Designing a minibinder against a HEPN domain-containing protein

The target is a HEPN domain-containing protein from Pseudomonadota.

Target sequence: MPQATARATFDSSIVDAIELLGHFNAINTKPPPPNAEVLKRAGLIMACTAWETYVEDRVQEAVHLRLGIAHDRFESQFLLKQLKLTLKQFNNPNSEKTRKLFLDYLDVDVFVGWKWNNYDSDRVRTDLDALIKKRGDAVHRSKALVIGDPPPHLIKKEELEKAIKFLKCLVDATDIATAMPSKAAQAA

Starting binder sequence: QSESPPAVLARILARQFVAAIRQARGDDSDDDDDDELEEEVEEILASGTPESRERFKALIKRYLQ

In silico complex, binder last:
């Protein structure tokens, strides 16, 4: 049983990305020092990791909440074992992987709740998928480089700022989408 | 249309039971049999009786252990 909520853990973890961006800002000059790019790449990786951890933590806490007093039953323990196995292989939570996880274990389609100012569900899905791809590119930067030119920038400072804000909004929306149904909704 | 929490849980359990069987079996994809089993297990679990839970336990032992 987790000691902190998935949201609280995310709020703490996303600070690592914010602080890395802050260190980039503190040493950023024109031109940027050669070693400054790693701070943005690390920030991107940390932000995406915070989201991945949130998804894993949230599905577990939401399942536990829905099981309640039935937790000790054989069928509940089977479900929790299946979830543990699923999460051992869970990585790179793009929109479809995230949707499938919450559908499979909560019967909740998070795409319905993925919307906020200037973001409908399609844009949320597109931007999440692009962000997860960019994290993959950051991890695999060891591909051979063509000699002569400096490596291309993986992510601009402004893009990392937007990604952090986006992930905070996404976690807010996902928290709401996966919350226990209210008493009023069950009466209907 | 009315979905009680026990009915939702039965659906989730049936889905995960069939998913576990597919995992243990590998890529044998007789989808018609899997779908029929999933529906049957969901009905068993939705009844919520001690007998239904014993039936589910027996299914786990037969297919997954």
């Amino acid at each position: 049983m987790p000691q902190a909520t998935a949201r609280a853990t995310f709020d703490s973890s996303i600070v690592d990305a914010i602080e890395l961006l802050g260190h980039f800002n503190a040493i950023n000059t024109k031109p940027p020092p050669p070693n400054a790019e790693v701070l943005k790449r690390a920030g991107l990786i940390m932000a995406c990791t915070a989201w991945e951890t949130y998804v894993e933590d949230r599905v577990q806490e939401a399942v536990h909440l829905r099981l309640g007093i039935a937790h000790d039953r054989f069928e509940s323990q089977f479900l929790l074992k299946q979830l543990k196995l699923t999460l051992k292989q869970f990585n790179n939570p793009n929109s479809e992987k995230t949707r499938k996880l919450f559908l499979d274990y909560l019967d909740v389609d998070v795409f319905v709740g993925w919307k906020w100012n200037n973001y409908d569900s399609d844009r949320v899905r597109t931007d999440l998928d692009a962000l997860i791809k960019k994290r993959g590119d950051a991890v695999h930067r060891s591909k051979a480089l063509v000699i002569g030119d400096p490596p291309p920038h993986l992510i601009k400072k402004e893009e990392l700022e937007k990604a952090i804000k986006f992930l905070k909004c996404l976690v807010d929306a996902t928290d709401i989408a996966t919350a226990m149904p209210s008493k009023a909704a069950q009466a209907a | 249309q009315s979905e009680s929490p026990p009915a939702v849980l039965a659906r989730i359990l049936a889905r995960q039971f069939v998913a576990a069987i597919r995992q243990a079996r590998g890529d044998d994809s007789d989808d018609d049999d899997d779908d029929e089993l999933e529906e049957e297990v969901e009905e068993i679990l939705a009844s919520g009786t001690p007998e239904s839970r014993e039936r589910f336990k027996a299914l786990i032992k037969r297919y997954l252990q």

All structures and outcomes described here are predictions from a structural model and have not been verified by measurement.

How does V8K+A20L alter the interaction between the binder and the target? It is predicted to diminish it greatly. In the starting design, both positions lie on the binder's first helix, with V8 against target D107 and A20 against target F78. The variant cannot be placed reliably, so its new contacts are unknown. Leucine may crowd a spot that suits alanine, or lysine may fit poorly in place of valine, but neither edit is tested alone.

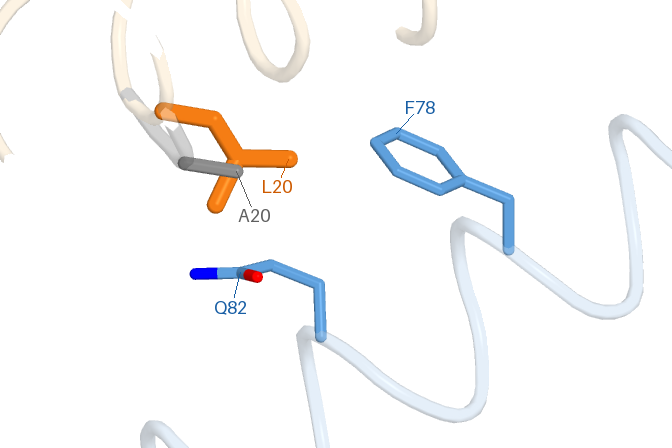
A20L beside target F78 and Q82, with the old side chain in gray, the new one in orange and target residues in blue. These views use one predicted model apiece and draw its polar contacts as dashes; a bond that most other predictions lack is treated as absent in the text.

Would the R11N variant bind more weakly than the running best, or more strongly? Much more weakly, the model predicts. R11, on the first helix, forms a salt bridge with target D107, whereas the shorter, neutral asparagine makes no lasting contact. Binder R15 gains a salt bridge with target D104, which apparently does not make up for the loss.

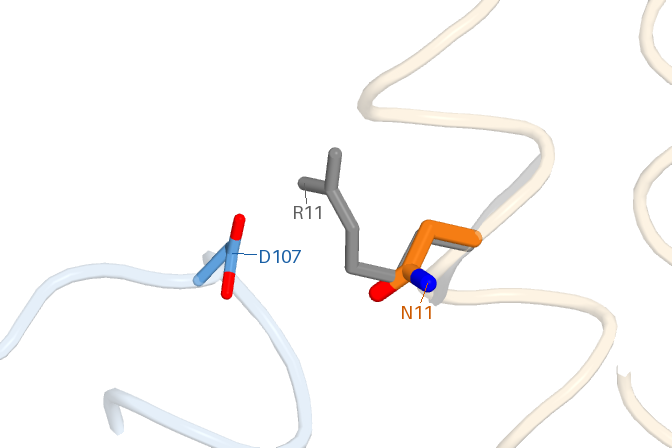
R11N with target D107.

Does L9I+I12E compromise binding? Yes, predicted binding is severely compromised. On the first helix, L9 touches target L67, and I12 nestles among target L79, Y105, L106 and D107. The model finds no dependable arrangement for the variant. A glutamate among greasy side chains and next to an aspartate is the likelier culprit, though L9I may contribute.

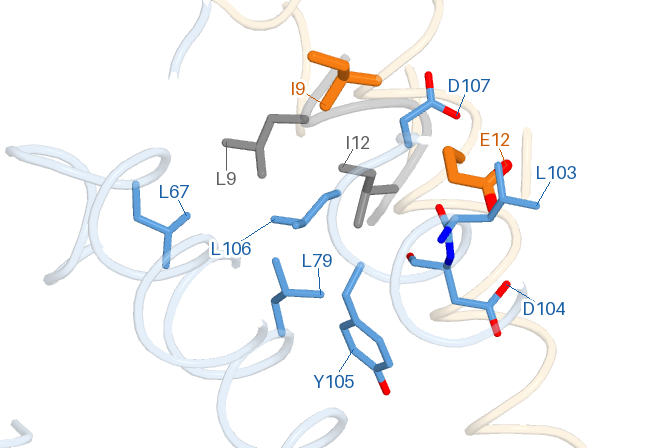
I12E and L9I, laid onto the earlier design's pose, with target L67, L79 and L103 through D107.

What does K57M do to the interaction? The computed interaction is greatly diminished. K57, on the binder's third helix, lies against target F74, and with methionine the binding mode becomes uncertain. Methionine keeps a long nonpolar chain but has no charge, so lysine may offer something beyond its contact with the ring.

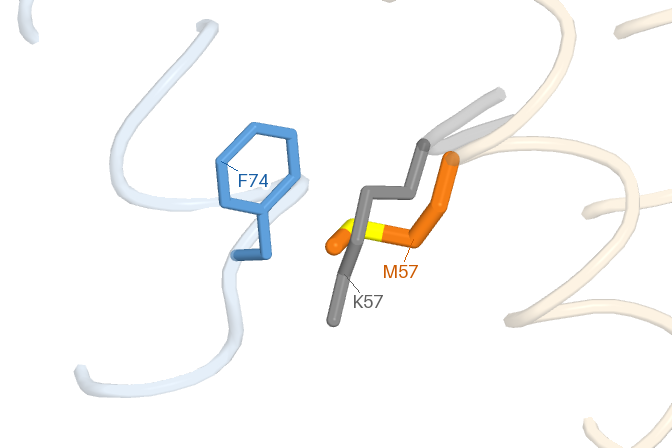
K57M with target F74.

Would R11Y+K57F bind more weakly or more strongly? Far more weakly, by prediction. Aromatic rings replace both the arginine that pairs with target D107 and the lysine beside target F74, and no reliable complex emerges. Each position has already suffered from losing a positively charged residue, so either edit could be responsible.

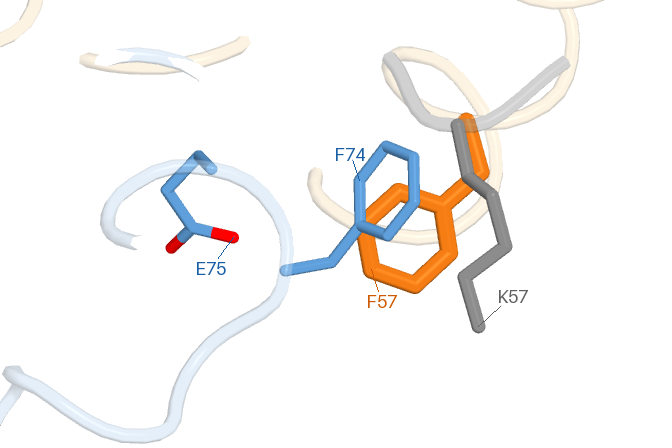
K57F, laid onto the earlier design's pose, with target F74 and E75.

Is binding compromised by Q23H+F56E? Yes, heavily so in the model. Q23, on the first helix, has no regular partner on the target, while F56, on the third, rests against target E75 and F78. The variant has no trustworthy placement. Replacing a ring with a negative charge next to E75 plausibly costs packing and adds repulsion, although Q23H cannot be cleared.

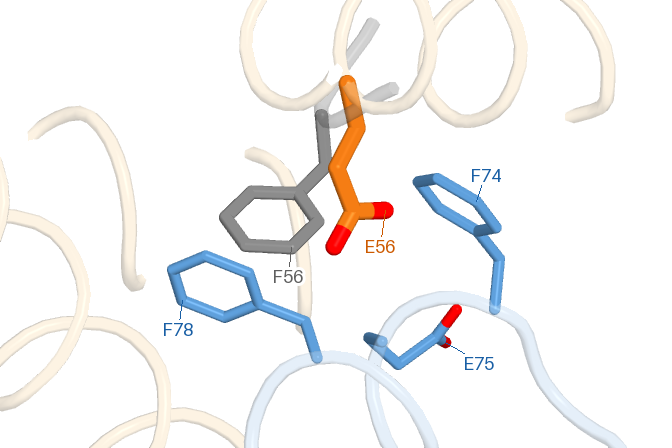
F56E with target F74, E75 and F78.

How does L13W change the interaction? It is predicted to weaken it sharply. L13, on the first helix, fits against target E75 and L79. With tryptophan, the model cannot settle on how the proteins meet. The residue remains hydrophobic, so the larger ring system is probably too bulky for this space.

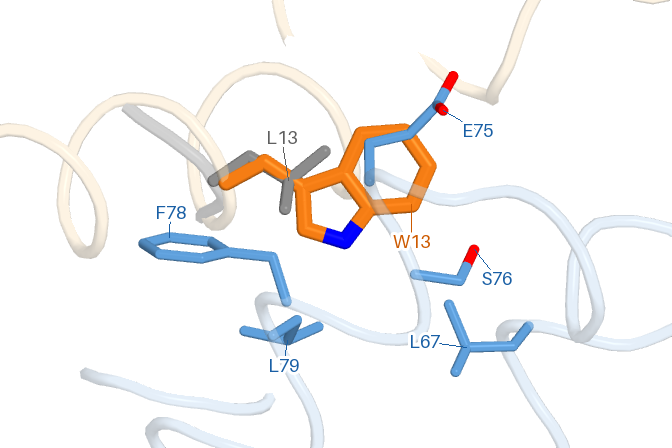
L13W with target L67, E75, S76, F78 and L79.

Is F56M+K57S a weaker binder than the running best, or a stronger one? It is expected to be much weaker. These third-helix neighbours together cover target F74, E75 and F78, and the variant's contacts cannot be established. Losing an aromatic ring and a long, charged side chain probably thins that coverage, but their shares of the loss are unknown.

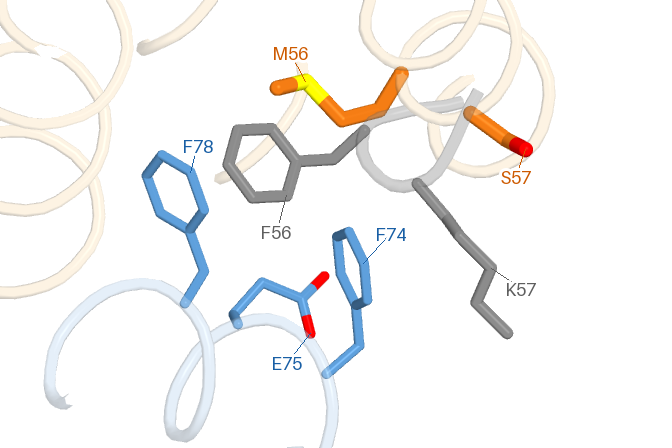
F56M and K57S with target F74, E75 and F78.

Does F17H harm binding? Yes, the predicted harm is large. F17 reaches from the first helix to target F78, and histidine leaves the complex poorly defined. Its ring is smaller and more polar, which suggests that this site needs a hydrophobic surface and not simply any ring. The starting design remains the running best.

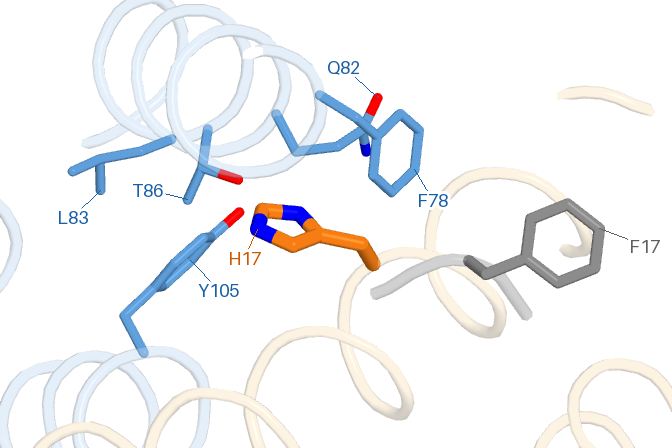
F17H, laid onto the earlier design's pose, with target F78, Q82, L83, T86 and Y105.

What effect does P6Q have on the interaction? The modelled interaction is enhanced. Neither proline nor glutamine at this position, near the start of the first helix, keeps in touch with the target, and binder L9 loses its contact with target L67. The contacts therefore do not explain the gain. Removing a rigid proline may let the helix begin in a more suitable shape. P6Q is carried forward into the running best.

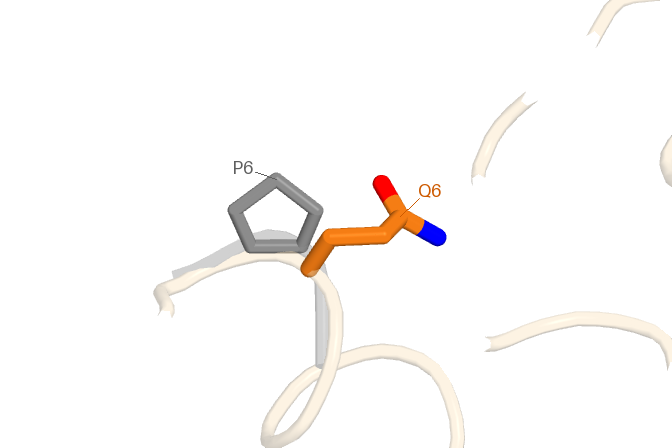
P6Q, with no target residue close enough to be drawn.

Would V18A bind more weakly than this running best, or more strongly? The prediction is much weaker binding. Position 18, on the first helix, has no persistent target contact with either side chain, so the interface offers no explanation. Valine may support the binder's own fold in a way that the smaller alanine cannot.

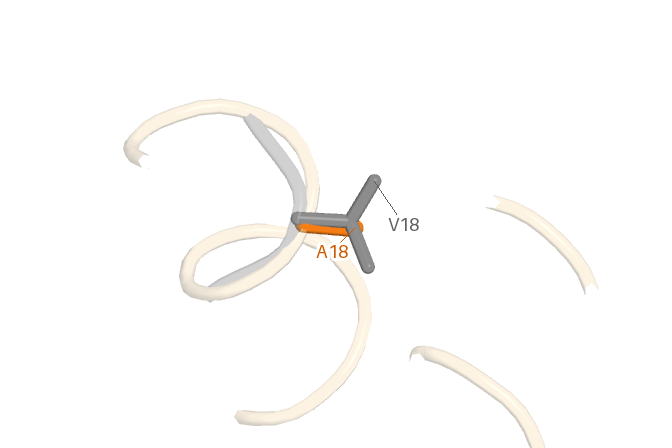
V18A, with no target residue close enough to be drawn.

Does K57E compromise binding? Yes, predicted binding is weaker. Glutamate still lies against target F74, as lysine does, so that contact alone is not enough. Every replacement tried here removes the positive charge, which may be useful near target E75, although K57 shows no salt bridge. The loss is milder than with K57M, but this candidate also carries P6Q, so the two are not directly comparable.

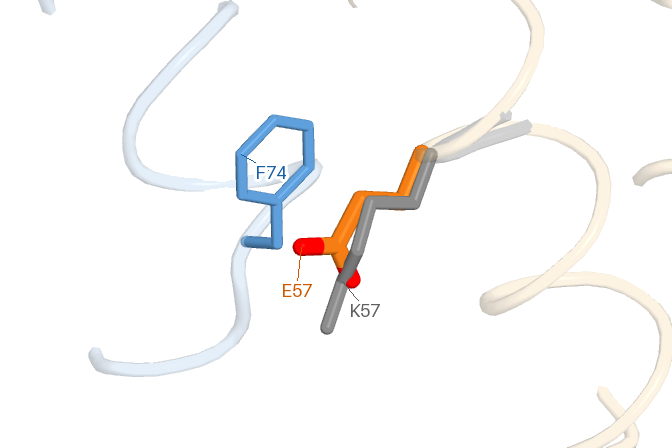
K57E with target F74.

How does P5E+I60V alter the interaction? It is predicted to enhance it. P5, at the start of the first helix, has no stable target contact, whereas E5 forms a salt bridge with target R66. On the third helix, the smaller V60 keeps the contacts that I60 makes with target F74 and F78. The new charge pair, the removal of another proline or a better fit for valine could each help, and no candidate separates them. Both edits join P6Q in the running best.

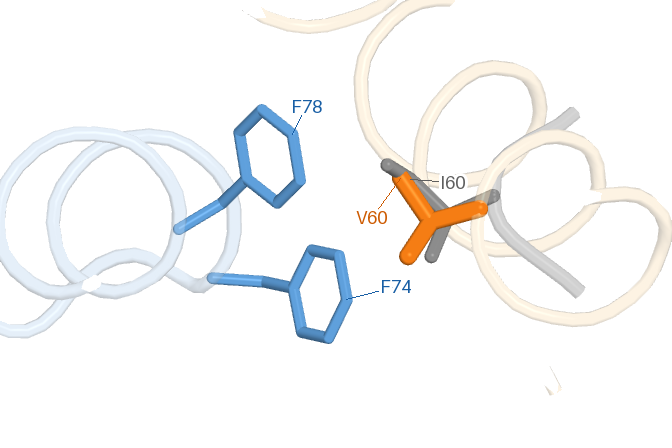
I60V with target F74 and F78.

Would S4T+D34L bind more weakly or more strongly? Probably neither, as the predictions are roughly equal. Position 4, in the opening loop, and position 34, on the second helix, do not engage the target before or after the edits. Elsewhere, binder E5 loses its salt bridge with target R66, binder Q16 leaves target Q82, and binder E3 no longer sits near the like charge of target D107. These changes may offset one another or may each matter little. The edits are not kept.

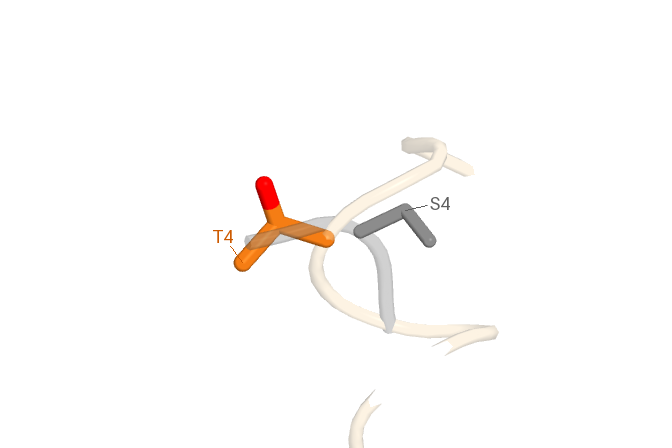
S4T, with no target residue close enough to be drawn.

Is binding compromised by D33E? No, predicted binding is intact and about the same. This second-helix position makes no sustained target contact as either aspartate or glutamate. Lengthening the side chain while keeping its charge seems to matter little here, and the running best is unchanged.

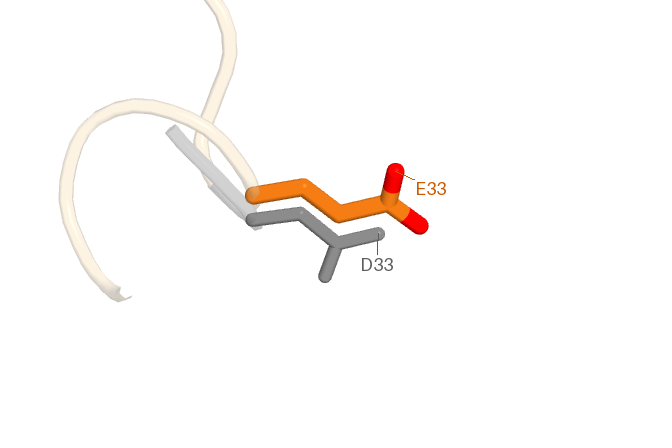
D33E, with no target residue close enough to be drawn.

The best design overall carries P5E+P6Q+I60V. It is predicted to bind far better than the starting design, and its interface is modelled with confidence.

Final binder sequence: QSESEQAVLARILARQFVAAIRQARGDDSDDDDDDELEEEVEEILASGTPESRERFKALVKRYLQ

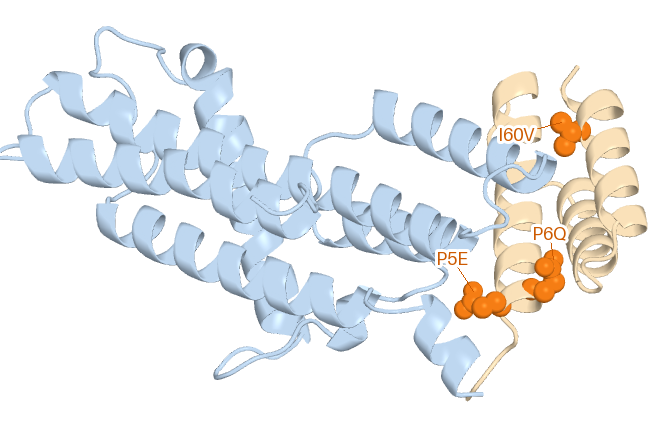
The whole final complex, with the target in pale blue, the binder in pale orange and the side chains that differ from the start as orange spheres.

The predictions favor a binder whose first and third helices cover the target's hydrophobic patch at F74, F78, L79 and Y105. Target F78 is met by the aromatic rings of binder F17 and F56, along with A20, V60 and L64. Binder I12 supplies a nonpolar side chain against target L79, Y105 and L106, while binder L13 offers a medium-sized one beside target E75. Binder Q16 hydrogen-bonds to target Y105 and the backbone of target D104, though it is never varied.

Around this patch, the predictions favor positive charges: binder R11 and R15 pair with target D107, binder R53 pairs with target E75, and lysine is preferred at binder position 57, beside target F74. They also favor glutamine over proline at binder position 6 and valine over alanine at 18, although neither position contacts the target. Glutamate at 5, facing target R66, is favored together with valine at 60, but its salt bridge may be dispensable.

The changes to avoid, by these predictions, are removing the positive charge at binder position 11 or 57, a bulky ring at 13, a polar ring at 17 and shrinking 18 to alanine. On the less certain evidence of paired edits, the same goes for acidic residues at 12 or 56 and a larger side chain at 20.